# Nanobody interface with an ArsR-type helix-turn-helix protein

The target is an HTH arsR-type domain-containing protein from Acetobacteraceae: MSTLTPESARTLSEFLKVYTQPQRLLILDTLLRGERAVSDIESQTGVTQPTLSQQLATLRRAGVIVARRKSRAIFYALASDAETRRVRLLLGVANDASLPADAGSPYLCTASSPRRESGASFARVHPLL

The starting binder is a nanobody (VHH): QVQLQESGGGLEQPGGSLRLSCATSGVTSNINVIGWYRQAPGKQRELVATFYIAFGPLYADFVEGRFTISRDNAKNTVYLQMNGLRPEDTAVYYCHALADDEDDPISEHYWGQGTQVTVSS

Co-folded model of the target and the binder:
Amino acid sequence: MSTLTPESARTLSEFLKVYTQPQRLLILDTLLRGERAVSDIESQTGVTQPTLSQQLATLRRAGVIVARRKSRAIFYALASDAETRRVRLLLGVANDASLPADAGSPYLCTASSPRRESGASFARVHPLL
Amino acid sequence: QVQLQESGGGLEQPGGSLRLSCATSGVTSNINVIGWYRQAPGKQRELVATFYIAFGPLYADFVEGRFTISRDNAKNTVYLQMNGLRPEDTAVYYCHALADDEDDPISEHYWGQGTQVTVSS
């Protein structure tokens, strides 16, 4: 890993801020399990309108999630496999069981080794529209 | 809508350099993400580098510091500077943009037609 500079540390900080707002974390956790309608996100996260729409717009404009129309509803999903992997890592960062079991780990967590997450391959969705 | 036009591909030797360009036109103010994917024969398209308007560039692990994505807003152009080229970098490179529709909170993916990069073995 290359050494951080003041500029790269600022970039990293702005990156982390997009994901780490509490209500956005709740939304992202829901989307790890697949595409969701706005009403499902509201019921599963407890984030209500108009705040939910504001948080979804922030995540969408940051390129973290995408929206598509499906019948009469708008559905949200993580924007790519890369975003799915990133969100999964971020949500697991404080879980001791998800950190590597290497010597001297300050967090004493083991990296998960599950085969695959259902829906985690969405990154290939609609490369041609 | 957005149109993407790649250029700058070609034949290089190992260790060489190329600079790919992606000219953007149309409604470019709604672009949230712009970047580069590549696809080698018989393989799936894979992410190379992404420029998030909100927070800057991110790179795939295999880039290993060799490539740099940058943006020139005055020219509406995104670049991929590719250094230390290897035969494994041989692929068609595609520019990609993720943008909002002007009137709806609907996301649209836009792709260029691709530019060939060949690194001799």

## The site

The site spans target helices and strands. The binder's CDR2 lies against the helical residues Phe15, Val18 and Ala62 and reaches Glu83. CDR3 follows the target strand from Val66 to Arg69, close to Ile74, while CDR1 meets the basic pair Arg60 and Arg61. Numbering is sequential along each chain and follows no antibody scheme.

All structures, and all effects of swaps on binding, are computed rather than measured. Each round edits the reference, meaning the best design so far, and is compared with it.

## CDR2 and the helical face

Round 1 combines F55Y, L58W and P105I, and computed binding goes up. Binder Tyr55 keeps the old ring's contacts with target Phe15 and Val18, exchanging Glu14 for Ala62. Trp58 rests on target Ala82, where leucine met Phe15, and Ile105 only grazes the Ile74 that proline lay against. The pose moves, and binder Asp104 leaves target Arg69 for salt bridges with Arg60 and Arg61, its backbone also bonding to Arg60. That charge pairing may contribute, but no swap can be credited alone. All three enter the reference.

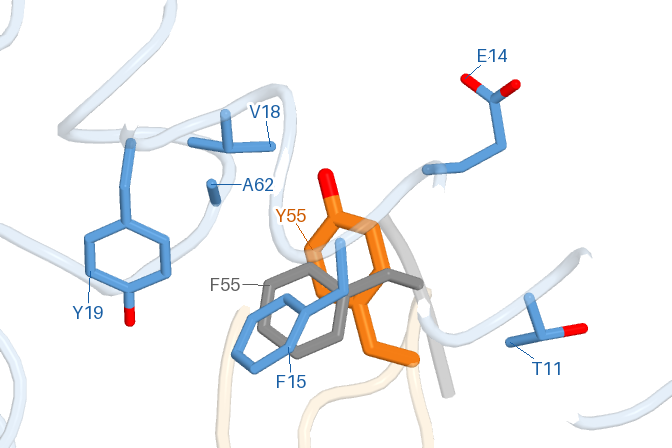
F55Y, with the old side chain in gray, the new one in orange, and target residues including Phe15, Val18 and Ala62 in blue. Dashes in these pictures mark polar contacts in a single prediction; a bond that most other predictions lack is treated as absent in the text.

Round 2 makes I34V, Y55F and W58F, and the variant ranks lower. Binder position 34 has no stable contact either way. Phe55 adds target Glu14 to the contacts tyrosine had, and Phe58 moves from target Ala82 to Phe15. In the altered pose, however, binder Tyr52 stops leaning on Glu83, a possible cost. The reference stands.

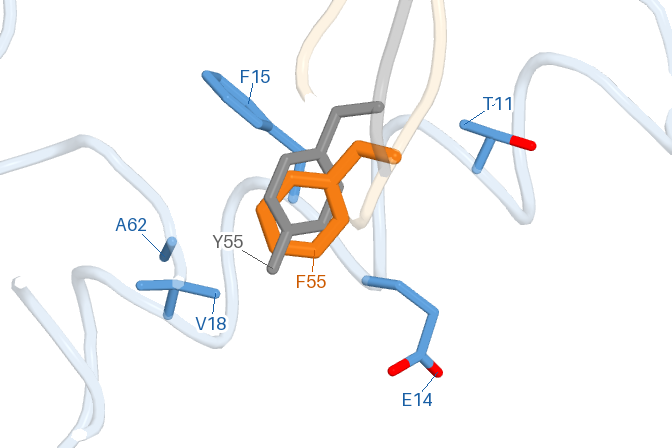
Y55F beside target Glu14, Phe15, Val18 and Ala62.

## CDR3, the strand and the arginines

In round 3, I106L is predicted to strengthen binding. Binder Leu106 keeps isoleucine's contacts with target Arg68, Arg69 and Ile74 and adds Ala67. The pose adjusts, and the backbone of binder Ile105 gains a hydrogen bond to target Arg60. Leucine is the same size but branches farther from the backbone, which probably lets it settle better against the strand. The swap is carried forward.

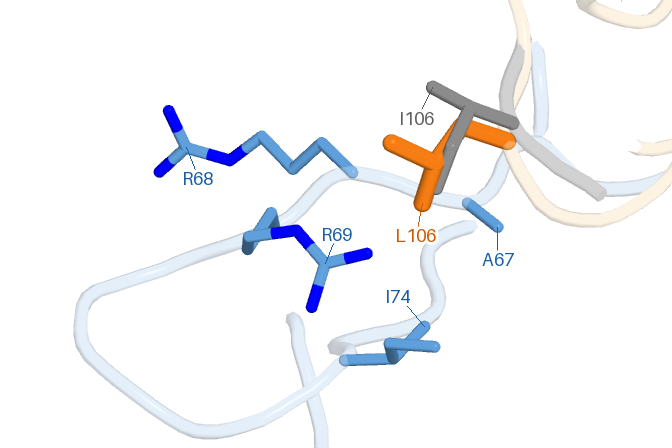
I106L among target Ala67, Arg68, Arg69 and Ile74.

Round 4 tries P57G, D100N and Y110P, and predicted affinity decreases sharply. The variant cannot be placed reliably on the target. Of these binder positions, only Asp100 has a steady contact in the reference, a salt bridge with target Arg60 that neutral asparagine cannot form. Removing one proline and adding another could also disturb the loops. None is kept.

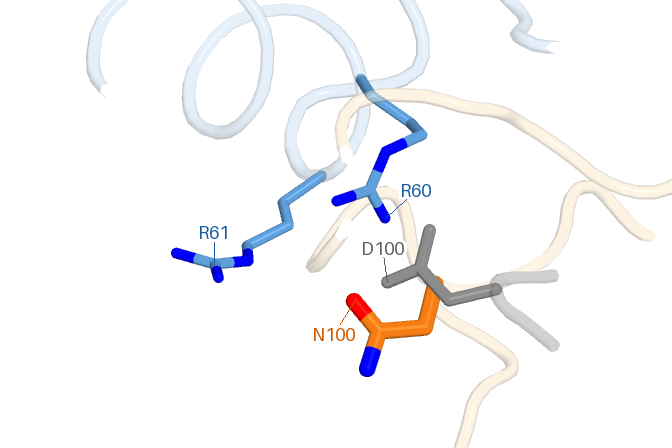
D100N near target Arg60 and Arg61, with the variant overlaid on the earlier pose.

## Contacts across the loops

Round 5, with Y52S, L98P and S107G, ranks far lower and is discarded. No dependable complex emerges, so only the old contacts offer clues. Binder Tyr52 lies against target Phe15 and Glu83 and hydrogen-bonds to Glu83 and Arg86, a reach serine lacks. Binder Leu98 covers target Gly63 and Val66, while Ser107 pairs with the Ala67 backbone. Rigid proline and flexible glycine may both unsettle that arrangement.

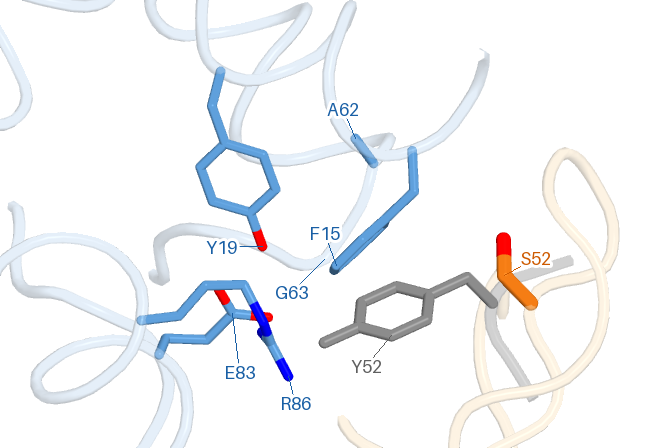
Y52S near target Phe15, Glu83 and Arg86, with the variant overlaid on the earlier pose.

Round 6 brings N32L, Y55F and L106K, and computed binding goes down steeply. Binder Leu32 still meets target Arg61 but loses asparagine's hydrogen bond to the Arg60 backbone. Phe55 has the same partners as tyrosine. Lys106 merely brushes target Ala67, plausibly because a positive charge sits poorly beside Arg68 and Arg69. As the binder moves, its Asp104 also lets go of Arg60. The swaps are dropped.

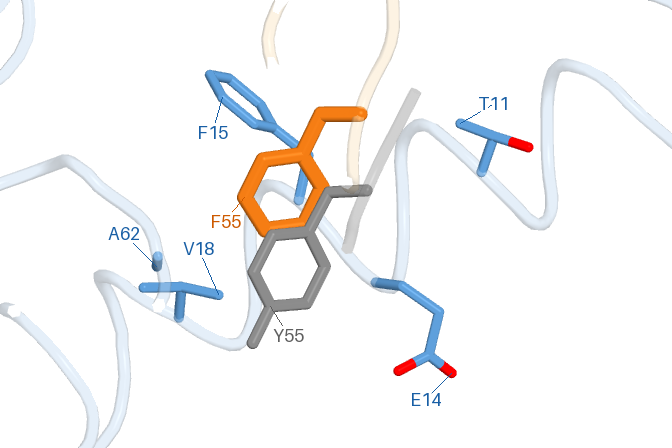
Y55F with target Thr11, Glu14, Phe15, Val18 and Ala62.

## The CDR3 tip and the CDR2 edge

Round 7 pairs W58F with I105E, leaving predicted affinity about the same. Binder Phe58 reaches target Phe15, whereas Trp58 has no consistent partner in this reference. Glu105 preserves the backbone bond to target Arg60, forms a salt bridge with Arg69 and touches Ile74. The contacts do not explain why these additions bring no gain, and the reference is unchanged.

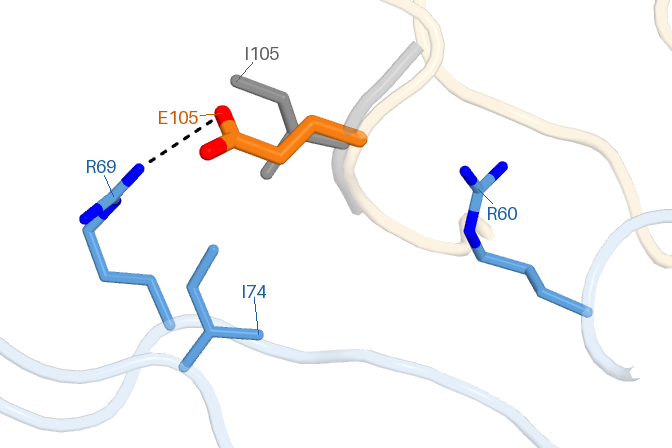
I105E with target Arg60, Arg69 and Ile74.

The round 8 swaps, D104Y, I105K and L106M, are expected to hurt badly. Binder Tyr104 cannot make aspartate's salt bridges with target Arg60 and Arg61, and its backbone bonds to Arg69 instead. Lys105 trades the bond to Arg60 for contact with target Ile74, and Met106 retains only Arg69. Binder Glu102 takes over the arginine pair in the shifted pose, apparently without making up the loss. Nothing is retained.

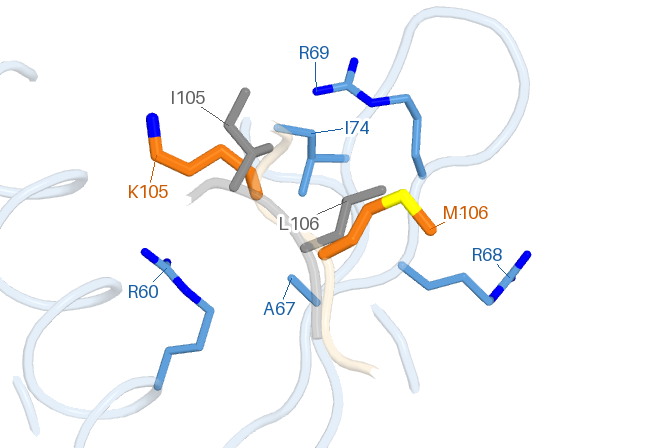
L106M and I105K with target Arg60, Ala67, Arg68, Arg69 and Ile74.

Round 9 introduces P57N, I105V and L106G, and the design ranks much lower. Binder position 57 still has no steady partner, while Val105 keeps the backbone bond to target Arg60 and meets Ile74. Gly106 has no side chain to fill leucine's place and only skims the surface, the likeliest source of the loss. Binder Asp101 and Asp103 gain salt bridges with target Arg69 as the pose changes, but the variant is set aside.

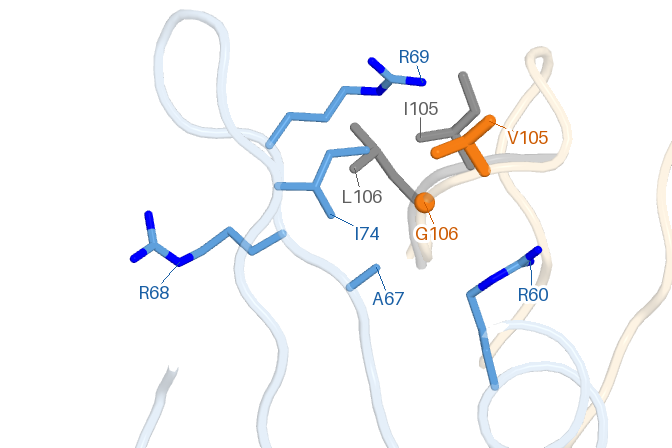
L106G and I105V beside target Arg60, Ala67, Arg68, Arg69 and Ile74.

Round 10 tests W58F alone, and computed binding holds roughly level. Binder Phe58 again finds target Phe15, and a pose change brings binder Ser107 against Ala67. Either ring seems acceptable at 58, which suggests that I105E is also close to neutral in round 7. Trp58 stays.

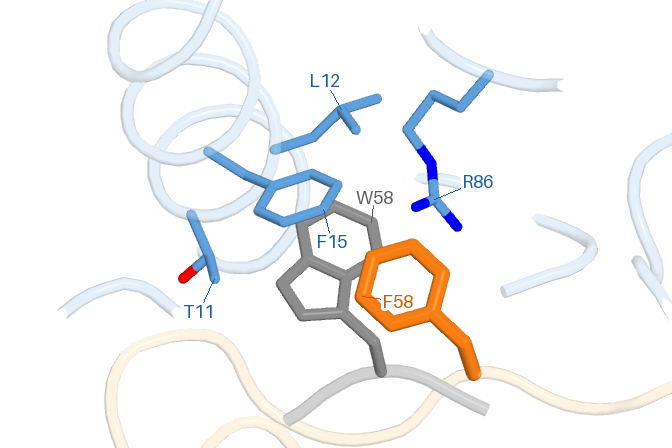
W58F near target Thr11, Leu12, Phe15 and Arg86.

## Around target Val66 and Glu83

With L98F in round 11, predicted affinity decreases greatly. Binder Leu98 sits against target Gly63 and Val66, whereas the phenylalanine variant has no trustworthy pose. Both side chains are hydrophobic, so the larger, flat ring probably does not fit the space. Leucine remains.

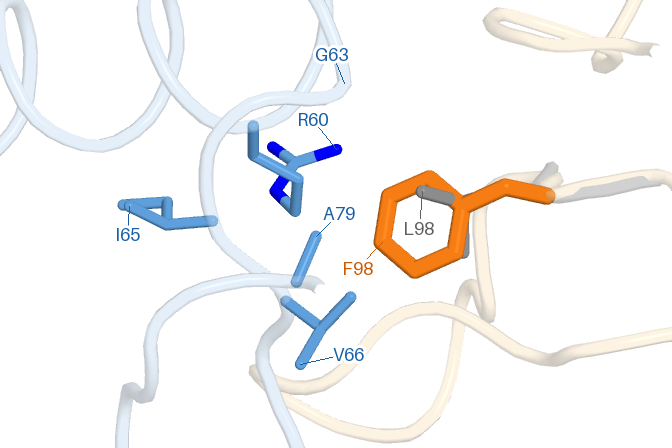
L98F near target Gly63, Ile65 and Val66, with the variant overlaid on the earlier pose.

Round 12 joins Y52F and D104T and is predicted to weaken binding severely. Binder Phe52 still meets target Phe15 but, lacking the hydroxyl, loses the hydrogen bonds to Glu83 and Arg86. Thr104 gives up target Arg60 and Arg61 for glancing contact with Arg69 and Ile74, and binder Ile105 loses its bond to Arg60. Either swap could be responsible, and neither is adopted.

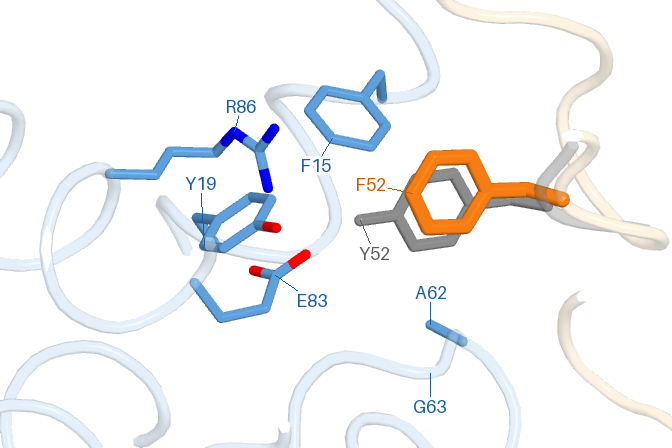
Y52F among target Phe15, Tyr19, Glu83 and Arg86.

## The strand edge and the basic patch

In round 13, V33Y, L106W and S107I send computed binding far down. No reliable pose is found. In the reference, binder Val33 rests on target Gly63, Leu106 nestles by Arg68, Arg69 and Ile74, and Ser107 bonds to Ala67. Each replacement is bulkier, so crowding is a reasonable guess. The reference holds.

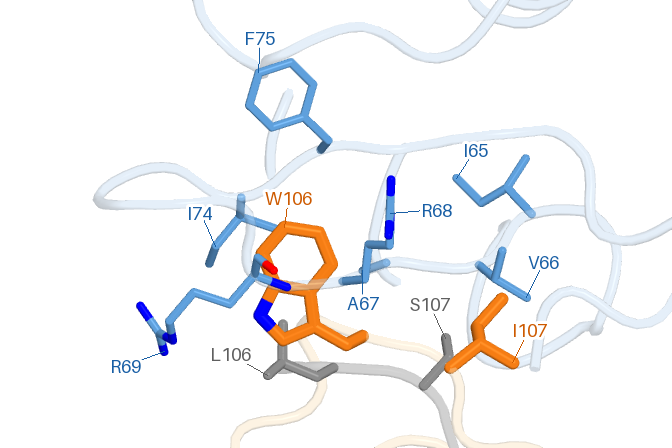
S107I and L106W along target Val66 to Arg69, with the variant overlaid on the earlier pose.

Round 14 applies D100Q, D104Y and I105Y, which together are expected to hurt greatly. The variant's placement is uncertain, but binder positions 100 and 104 lose the acids that paired with the target's Arg60 and Arg61 patch. The missing charge is a plausible cause, though the new rings may also matter. These swaps go no further.

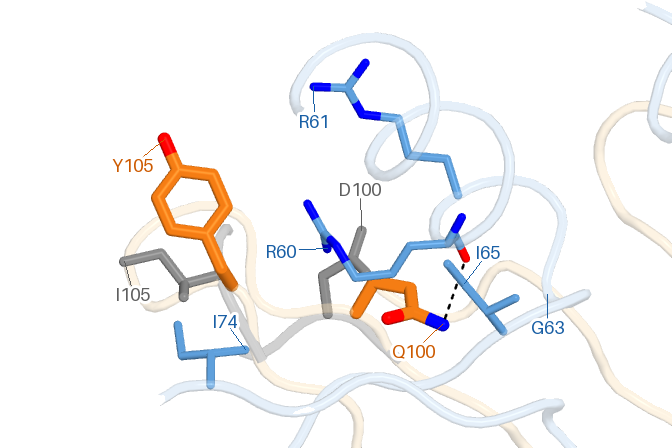
I105Y and D100Q with target Arg60, Arg61 and Ile74.

Round 15 takes I105Y by itself, and it ranks lower. Binder Tyr105 loses the backbone hydrogen bond to target Arg60 and makes only faint contact with Arg60, Ala67 and Tyr76. The ring may push the loop out of position, and Ile105 stays. The drop is milder than in round 14, suggesting that replacing the aspartates adds to the damage there.

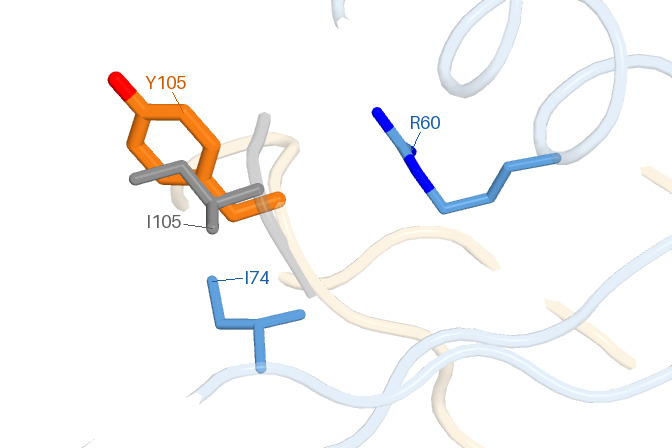
I105Y beside target Arg60 and Ile74.

Round 16 makes S107T and H109F, and predicted affinity increases. Although the pose shifts, binder Thr107 preserves serine's contact with target Val66 and its hydrogen bonds to the Ala67 backbone. Where His109 hardly reached Val66, Phe109 lies against both Val66 and target Arg68. This broader packing may explain the gain, though neither swap is tested alone. Both are kept.

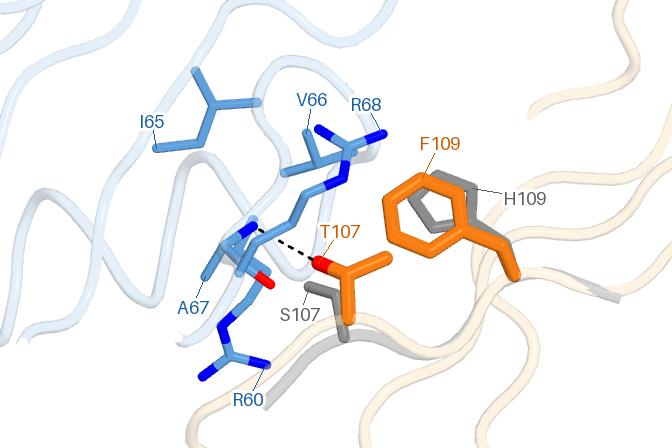
S107T and H109F by target Val66, Ala67 and Arg68, with the earlier binder overlaid on the variant's pose.

## The whole interface

The best design carries F55Y, L58W, P105I, I106L, S107T and H109F. It ranks far higher than the start, and its interface is predicted with confidence.

Final sequence: QVQLQESGGGLEQPGGSLRLSCATSGVTSNINVIGWYRQAPGKQRELVATFYIAYGPWYADFVEGRFTISRDNAKNTVYLQMNGLRPEDTAVYYCHALADDEDDILTEFYWGQGTQVTVSS

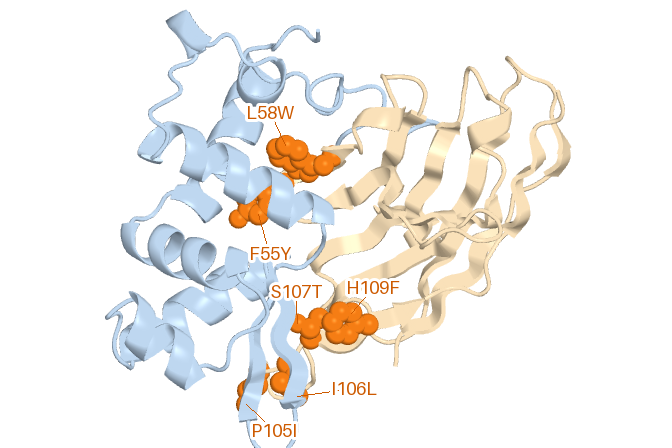
The final complex, with the target in pale blue, the binder in pale orange and side chains that differ from the start as orange spheres.

On the target's helical face, the predictions favor aromatic binder residues: Tyr52 with its hydroxyl toward Glu83 and Arg86, Tyr55 over Phe15 and Val18, and tryptophan or phenylalanine at 58. At the target's Arg60 and Arg61, they favor the negative charges of Asp100 and Asp104, with isoleucine or glutamate at 105 keeping a backbone bond to Arg60.

Along the target strand, they favor leucines at binder positions 98 and 106, a small hydroxyl residue at 107 to pair with Ala67, and Phe109, seen only alongside Thr107, over Val66 and Arg68. The clearest things to avoid are phenylalanine at 98 and tyrosine at 105. Combined swaps also argue against removing the aspartates or the Tyr52 hydroxyl, adding prolines at 98 or 110, and making position 106 positively charged, tiny or very bulky.